Interviewer: The target is 6,7-dimethyl-8-ribityllumazine synthase from Protochlamydia amoebophila: MKEYKGKLNISKARIGIVISRFNETITKNLLEGSLDELERYGISTQNLPVAWVPGAFEIPLIAKQMALSGEFDAIICLGAIIRGTTPHFDYVASQSAAGILNVSLEINLPVVFGILTTDTVEQAMERSGVKMGNKGREAVQTAIEMIDLTDQLSLLRNHPHSSTANNTSVCK

The starting nanobody is: QLQLVESGGGLVQAGGSMRLSCAASGSVENYHMGWHRQAPGKQRELVAAIAREHTYYDDSVKGRFTISRDNTKNTVYLQMNSLKVEDTAVYYCARHTPTRGGLDYWGQGTQVTVSS

Backbone model:
């Protein structure tokens, strides 16, 4: 049996964050958790790109734009969707999750779902640094593990023979 | 736009050693870098690759070739020991972009010829 497991010891990685302003008090706590955890791995947050979007429904589009840039090893998506009295919660939660998954699979890049989907504000607060941990910190751990795992698998597959073989450098 | 320039190729006797260098006009840190070779009449094949702390070697060169990099000089190396005539090929440096729609960057190649 040969196992491939991502290690939690990468200290250099290019991370981008997409974060929702909706429920901003909660999402700021998620961001603080992510930034602290990145620093604990030795990954500087001083110039880390953070893109703010109005709500969770807008996250997949911006995550896709960041992923397509080729400048990141993983994208972390942060948000908080709290159930109201209408089916709006179900649509936003399901479509945000599906969109994030589709971006990750389409681009072949880790795009981490760090969005709280809860029935109450209290539940969201508890999971953003009060007493049930911090989803933003957990999202960083997932990103680090996935980066290392994908590094290993990319080397195992090698690059498939390049479909664009040329005898000249790509110029700036 | 990244440029990759290989150097260090040439003629060497079987059993000899040679080090190839790939100078990049931008960062090689945190990128998937690879050495490929193409022998006459054959398809280009991956010889060695490096991604952060992980390395890969084709079975035909394992134990004889070593890939490394100097991130401060933006340079990737291929140390080739115990060279065989079968190692004769044009060697290409590449920076691979794993995302869909991303472009790989390739150098122009350097000829390595191993004489018996």

Designer: Every structure and outcome here is computed, and none is verified by measurement.

Interviewer: Relative to the start, is the His96Ser, Arg100Pro variant a tighter or looser binder?

Designer: Looser, as predicted. Binder Arg100 makes a backbone hydrogen bond to target Ile107. Proline keeps the packing but loses that bond, plausibly because it lacks an amide hydrogen. Ser96 only grazes the target and may share the blame.

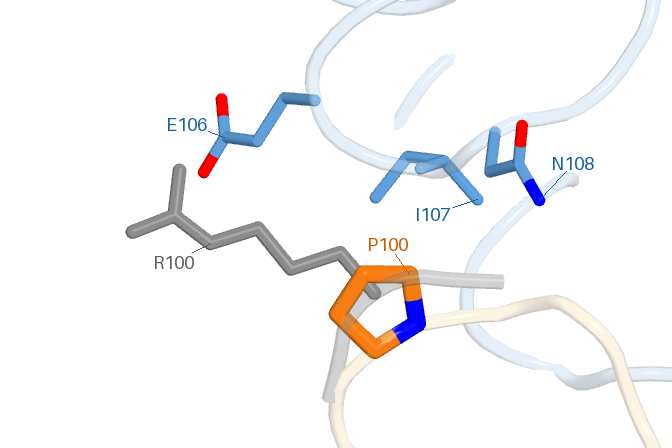
Arg100Pro near target Ile107, with the old side chain gray, the new orange and target residues blue. The close-ups each come from a single predicted structure, whose polar contacts are dashed; only those that persist from model to model count as bonds in the text.

Interviewer: Is the His32Val, His96Tyr variant stronger or weaker than the baseline?

Designer: Neither; it is modelled about on par. Valine gives up histidine's hydrogen bonds to target Asp151 and Ser154, and tyrosine merely brushes target Arg157, so those bonds seem dispensable.

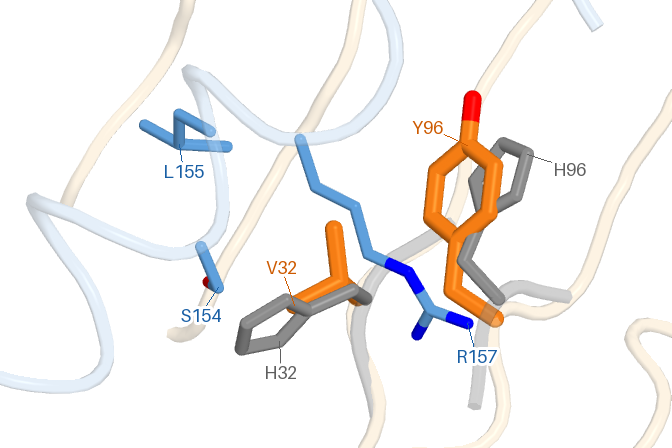
His32Val and His96Tyr near target Ser154 and Arg157, with the old binder overlaid on the new pose.

Interviewer: Does Glu29Gln with Arg52Tyr gain or lose affinity?

Designer: It loses much of its predicted affinity, and has no reliable placement. Binder Glu29 forms a salt bridge with target Lys12, and Arg52 with target Asp73 and Asp151. Neutral replacements cannot keep these, which probably explains the loss.

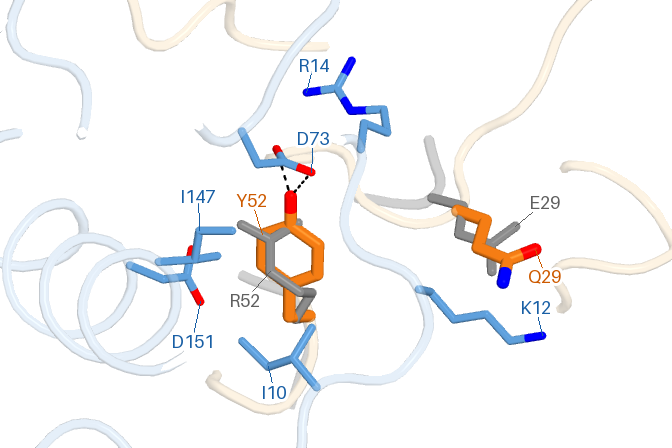
Glu29Gln and Arg52Tyr near target Lys12, Asp73 and Asp151.

Interviewer: Tell me plainly whether His32Ile with His96Leu helps or harms binding.

Designer: It helps in the prediction, and becomes the baseline. Binder Ile32 trades hydrogen bonds for light contact with target Ser154 and Leu155, while position 96 still has no lasting partner. The binder shifts, but these contacts don't explain the gain.

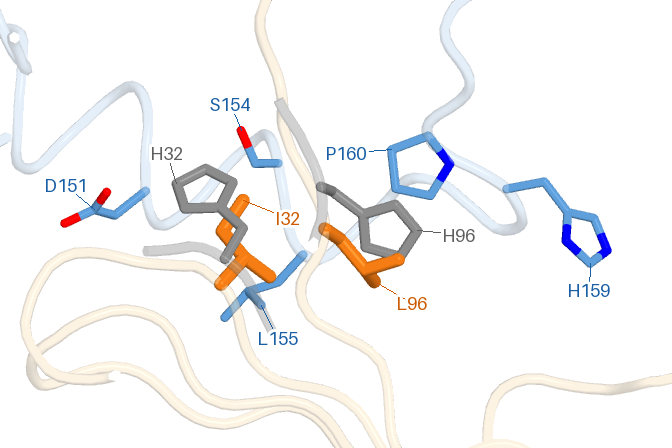
His32Ile and His96Leu near target Asp151, Ser154 and Leu155.

Interviewer: Say whether Ala49Phe with Ala51Asn raises binding.

Designer: It doesn't; predicted binding falls sharply, with no trustworthy pose. Both alanines lie against target Leu155, and binder Ala51 also meets target Asp151. A bulky ring or a polar amide may fit poorly against that helix.

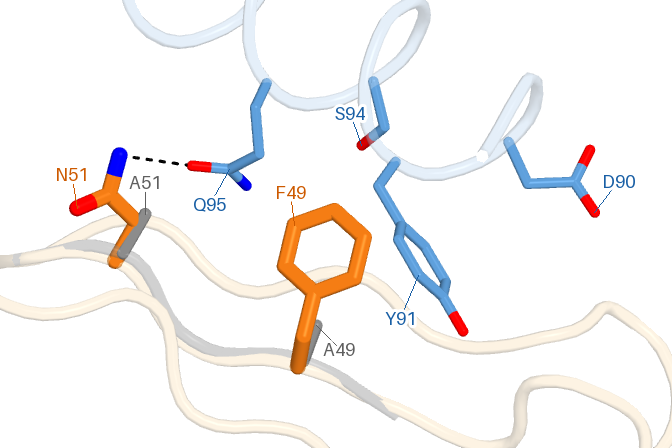
Ala49Phe and Ala51Asn with target Tyr91 and Gln95, the old binder overlaid on the new pose.

Interviewer: Is the Ala49Phe, Leu96Ile variant tighter or looser?

Designer: Far looser by prediction, again without a dependable pose. Binder Leu96 has no stable target contact, so suspicion falls on the recurring phenylalanine crowding target Leu155.

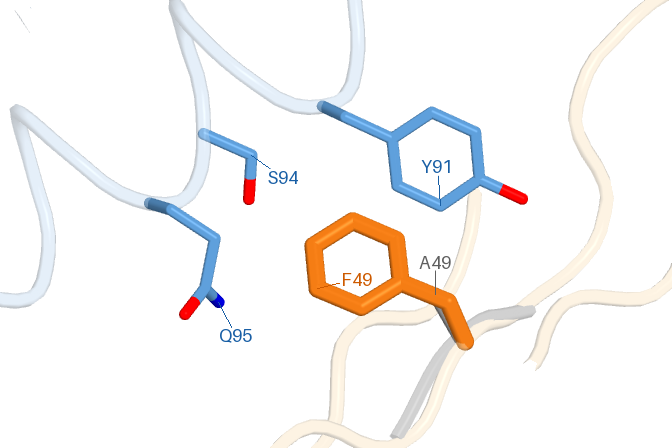
Ala49Phe with target Tyr91 and Ser94, the old binder overlaid on the new pose.

Interviewer: Is Asn30Asp with Tyr105Glu stronger or weaker?

Designer: Much weaker, as computed, and its placement is uncertain. Binder Asn30 rests on target Arg14, while Tyr105 has no regular partner. Added negative charge near target Asp73 could be responsible.

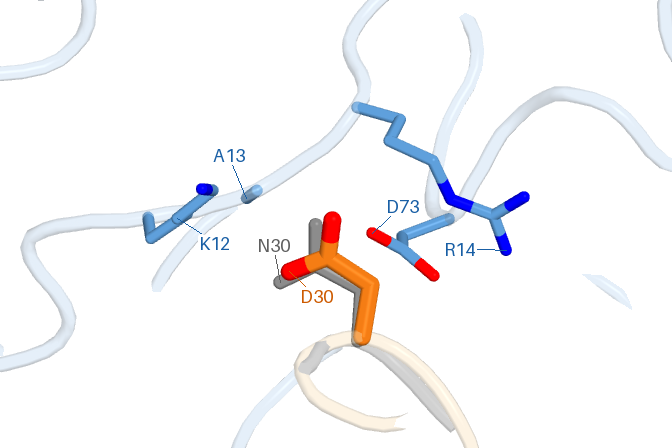
Asn30Asp near target Arg14 and Asp73.

Interviewer: Does Glu29Tyr with His54Tyr gain or lose affinity?

Designer: Neither; expected affinity is about unchanged. Binder Tyr54 keeps the hydrogen bond to target Asp148 and adds one to Gln152, while Tyr29 forfeits the salt bridge with target Lys12. The effects may cancel.

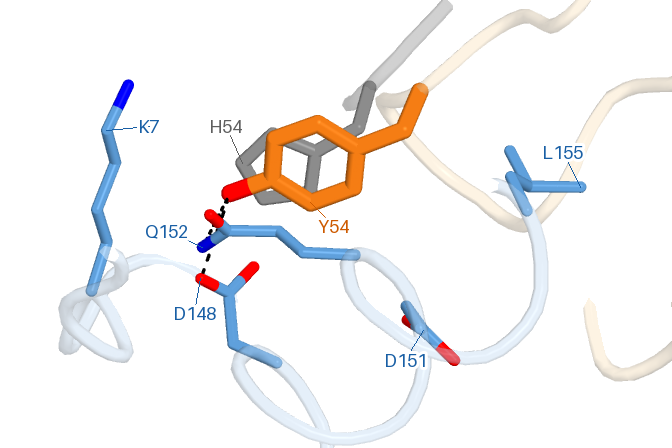
His54Tyr near target Asp148 and Gln152.

Interviewer: Does Thr55Ile with Pro98Lys help or harm?

Designer: It helps predicted binding, and both changes carry forward. Lysine keeps proline's backbone hydrogen bond to target Asn108, adding a hydrogen bond to Thr150 and a salt bridge with Asp151. That charge pairing is the likelier cause, since binder position 55 only skims target Leu155 either way.

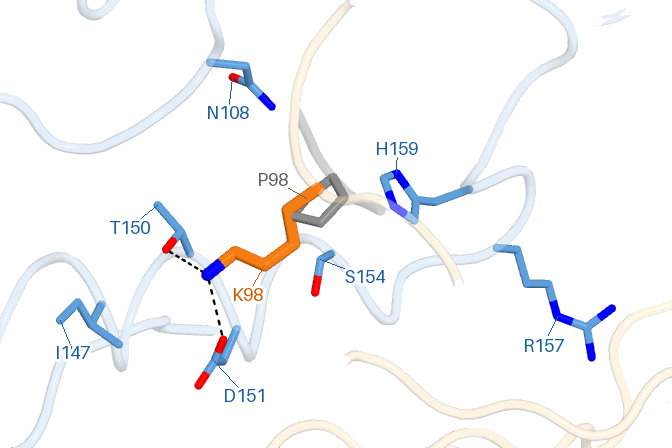
Pro98Lys near target Asn108, Thr150 and Asp151.

Interviewer: Does Ile55Thr with Thr97Ser raise binding?

Designer: It doesn't; modelled binding is flat. Binder position 97, previously unengaged, gains a backbone hydrogen bond to target Arg157. The restored threonine still skims target Leu155, suggesting that position 55 matters little.

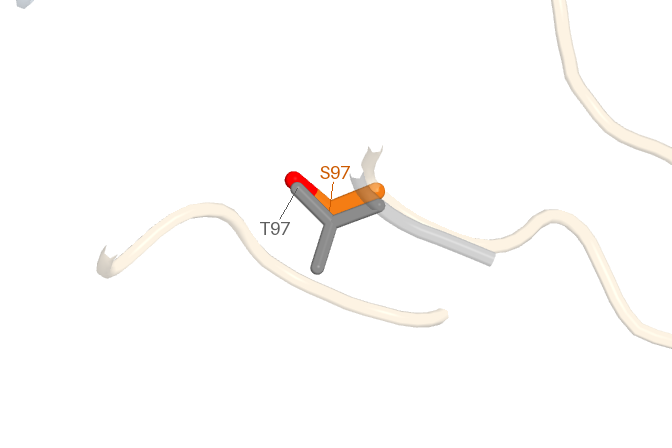
Thr97Ser, with no target residue close enough to draw.

Interviewer: Is the Ala49Leu, Tyr105Ser variant tighter or looser?

Designer: Far looser, in the prediction. Leucine presses on target Leu155 and Asn158, but the binder moves and its Tyr56 leaves Leu155. As with phenylalanine, bulk at 49 seems unwelcome, although binder Tyr105 might matter without contacting the target.

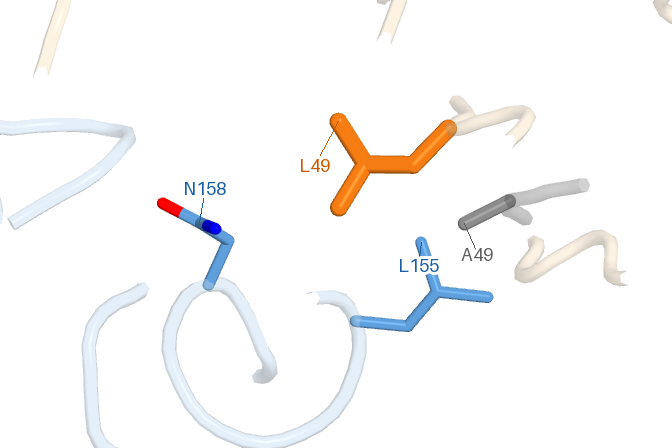
Ala49Leu near target Leu155 and Asn158.

Interviewer: Is Lys98Arg with Arg100Pro stronger or weaker?

Designer: Neither; it is predicted to roughly match the baseline. Binder Arg98 keeps the salt bridge with target Asp151 but loses Thr150. Binder Pro100 lacks the bond to target Ile107 and leans on Asn108, so that bond appears not to be essential.

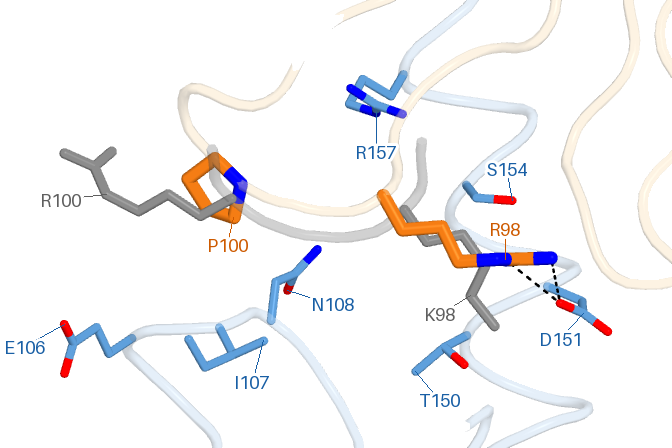
Lys98Arg and Arg100Pro near target Ile107, Asn108 and Asp151.

Interviewer: Tell me whether Ile32Val with Ala51Ile gains or loses affinity.

Designer: It gains predicted affinity and becomes the baseline. Binder Ile51 meets target Asp151 and Leu155 as alanine does, perhaps filling the space better, while Val32 eases off target Ser154 and binder Lys98 settles against it. Neither change can take sole credit.

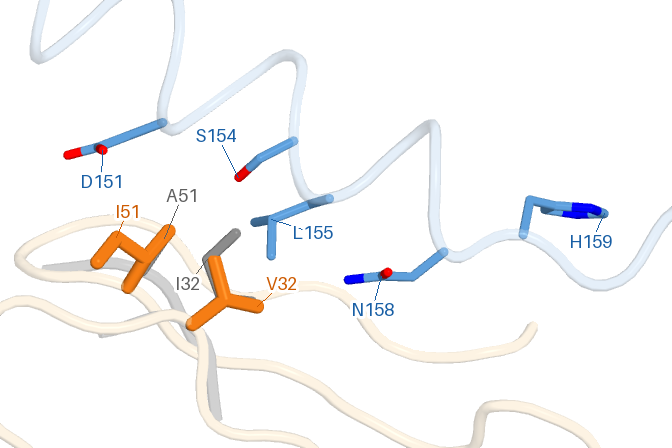
Ile32Val and Ala51Ile near target Asp151, Ser154 and Leu155.

Interviewer: Does Ile51Met with Tyr56Lys help or harm?

Designer: Neither, really, as modelled. Methionine keeps isoleucine's partners, and lysine lies along target Leu155, as tyrosine does, also reaching Leu156. Its hydrocarbon stem may substitute for the ring.

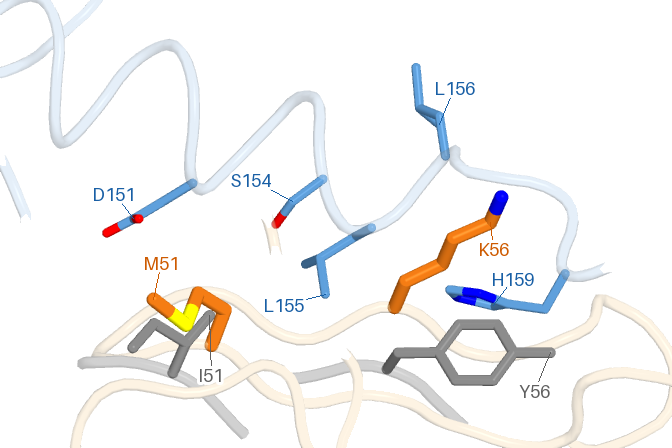
Ile51Met and Tyr56Lys near target Asp151, Leu155 and Leu156.

Interviewer: Say whether Leu96Ser with Lys98Arg raises binding.

Designer: It doesn't; it lowers predicted binding. Arginine retains lysine's polar contacts and adds a hydrogen bond to target Ile147's backbone, while serine grazes target His159. Those contacts don't explain the drop; binder Leu96 may support its own loop.

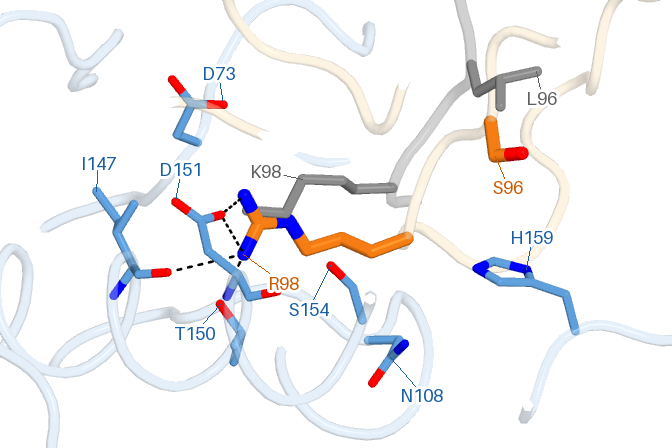
Leu96Ser and Lys98Arg near target Ile147, Asp151 and His159.

Interviewer: Is the Ile51Arg, Thr99Tyr variant tighter or looser?

Designer: Far looser, as computed, despite arginine's new salt bridges with target Asp73 and Asp151. Tyrosine abandons threonine's contacts with target Ile107 and Leu109 for Gly70 and Phe72, and binder Tyr31 loses target Arg14. Either larger side chain could be displacing the binder.

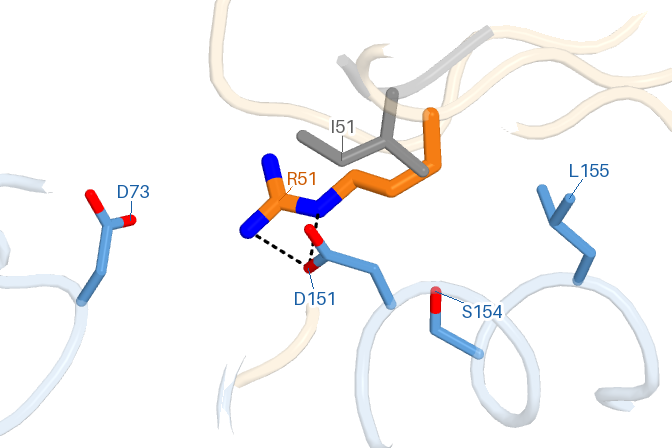
Ile51Arg near target Asp73, Asp151 and Leu155.

Interviewer: Is Val32Ile with Ile51Lys stronger or weaker?

Designer: Neither; predicted strength is similar. Lysine preserves the packing and adds a salt bridge with target Asp151, and isoleucine sits more firmly on target Ser154 and Leu155. Packing lost elsewhere, at target Ile10, Arg14 and Asp148, may offset this.

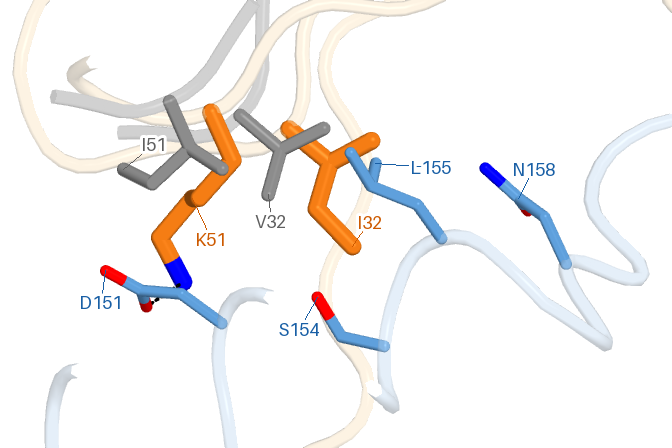
Val32Ile and Ile51Lys near target Asp151, Ser154 and Leu155.

Interviewer: Does Val32Asn with His54Glu gain or lose affinity?

Designer: It loses a great deal, by prediction. Glutamate replaces histidine's hydrogen bond to target Asp148 with a nearby like charge. Repulsion plausibly outweighs its new salt bridge with target Lys7 and asparagine's bond to the backbone of target Ser154.

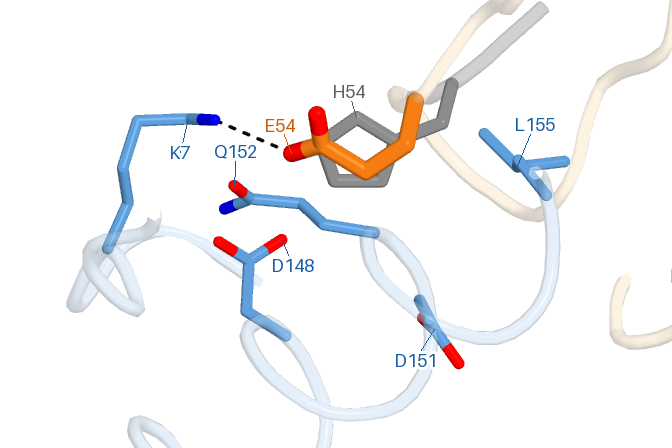
His54Glu near target Lys7 and Asp148.

Interviewer: Does Asn30Gln with Val32Thr help or harm?

Designer: It harms expected binding. Binder position 30 moves from target Arg14 to Lys12, while threonine keeps valine's faint contacts. The longer amide or the added polarity beside target Leu155 might be responsible.

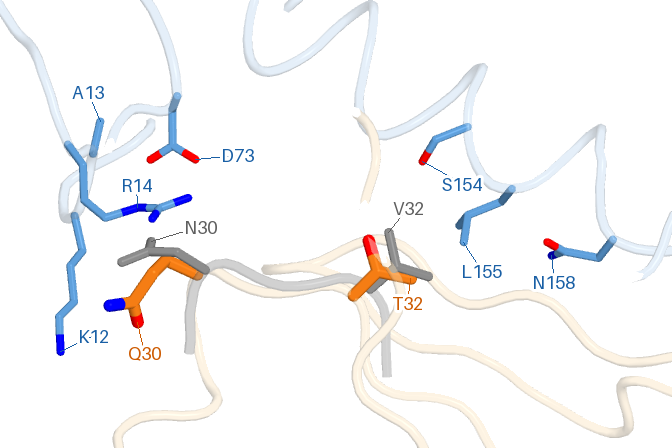
Asn30Gln and Val32Thr near target Lys12, Arg14 and Leu155.

Interviewer: Which design comes out best?

Designer: The one carrying His32Val, Ala51Ile, Thr55Ile, His96Leu and Pro98Lys, predicted to bind far better than the start: QLQLVESGGGLVQAGGSMRLSCAASGSVENYVMGWHRQAPGKQRELVAAIIREHIYYDDSVKGRFTISRDNTKNTVYLQMNSLKVEDTAVYYCARLTKTRGGLDYWGQGTQVTVSS

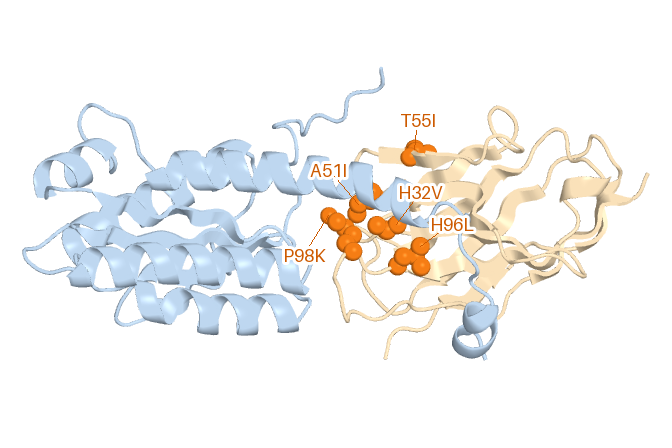
The final complex, target pale blue and binder pale orange, with changed side chains as orange spheres.

Interviewer: What does this target want from a binder?

Designer: The predictions favor positive charge facing its acidic patch: binder Arg52 against target Asp73 and Asp151, and binder Lys98 against Asp151, with a hydrogen-bonding ring at 54 for target Asp148. Around target Leu155, they favor hydrocarbon surface: valine or isoleucine at binder position 32, isoleucine at 51 and tyrosine at 56, with alanine at 49. They also favor keeping binder Asn30 and Tyr31 on target Arg14, binder Thr99 and Arg100 on target Ile107, and leucine at 96.

The warnings are less certain because the changes come in pairs, but the predictions argue against bulk at binder positions 49 and 99, acids at 30 and 54, replacing Tyr105, and removing the charges at 29 and 52 together. An extra salt bridge is no guarantee of better predicted binding when the binder shifts and loses contacts elsewhere.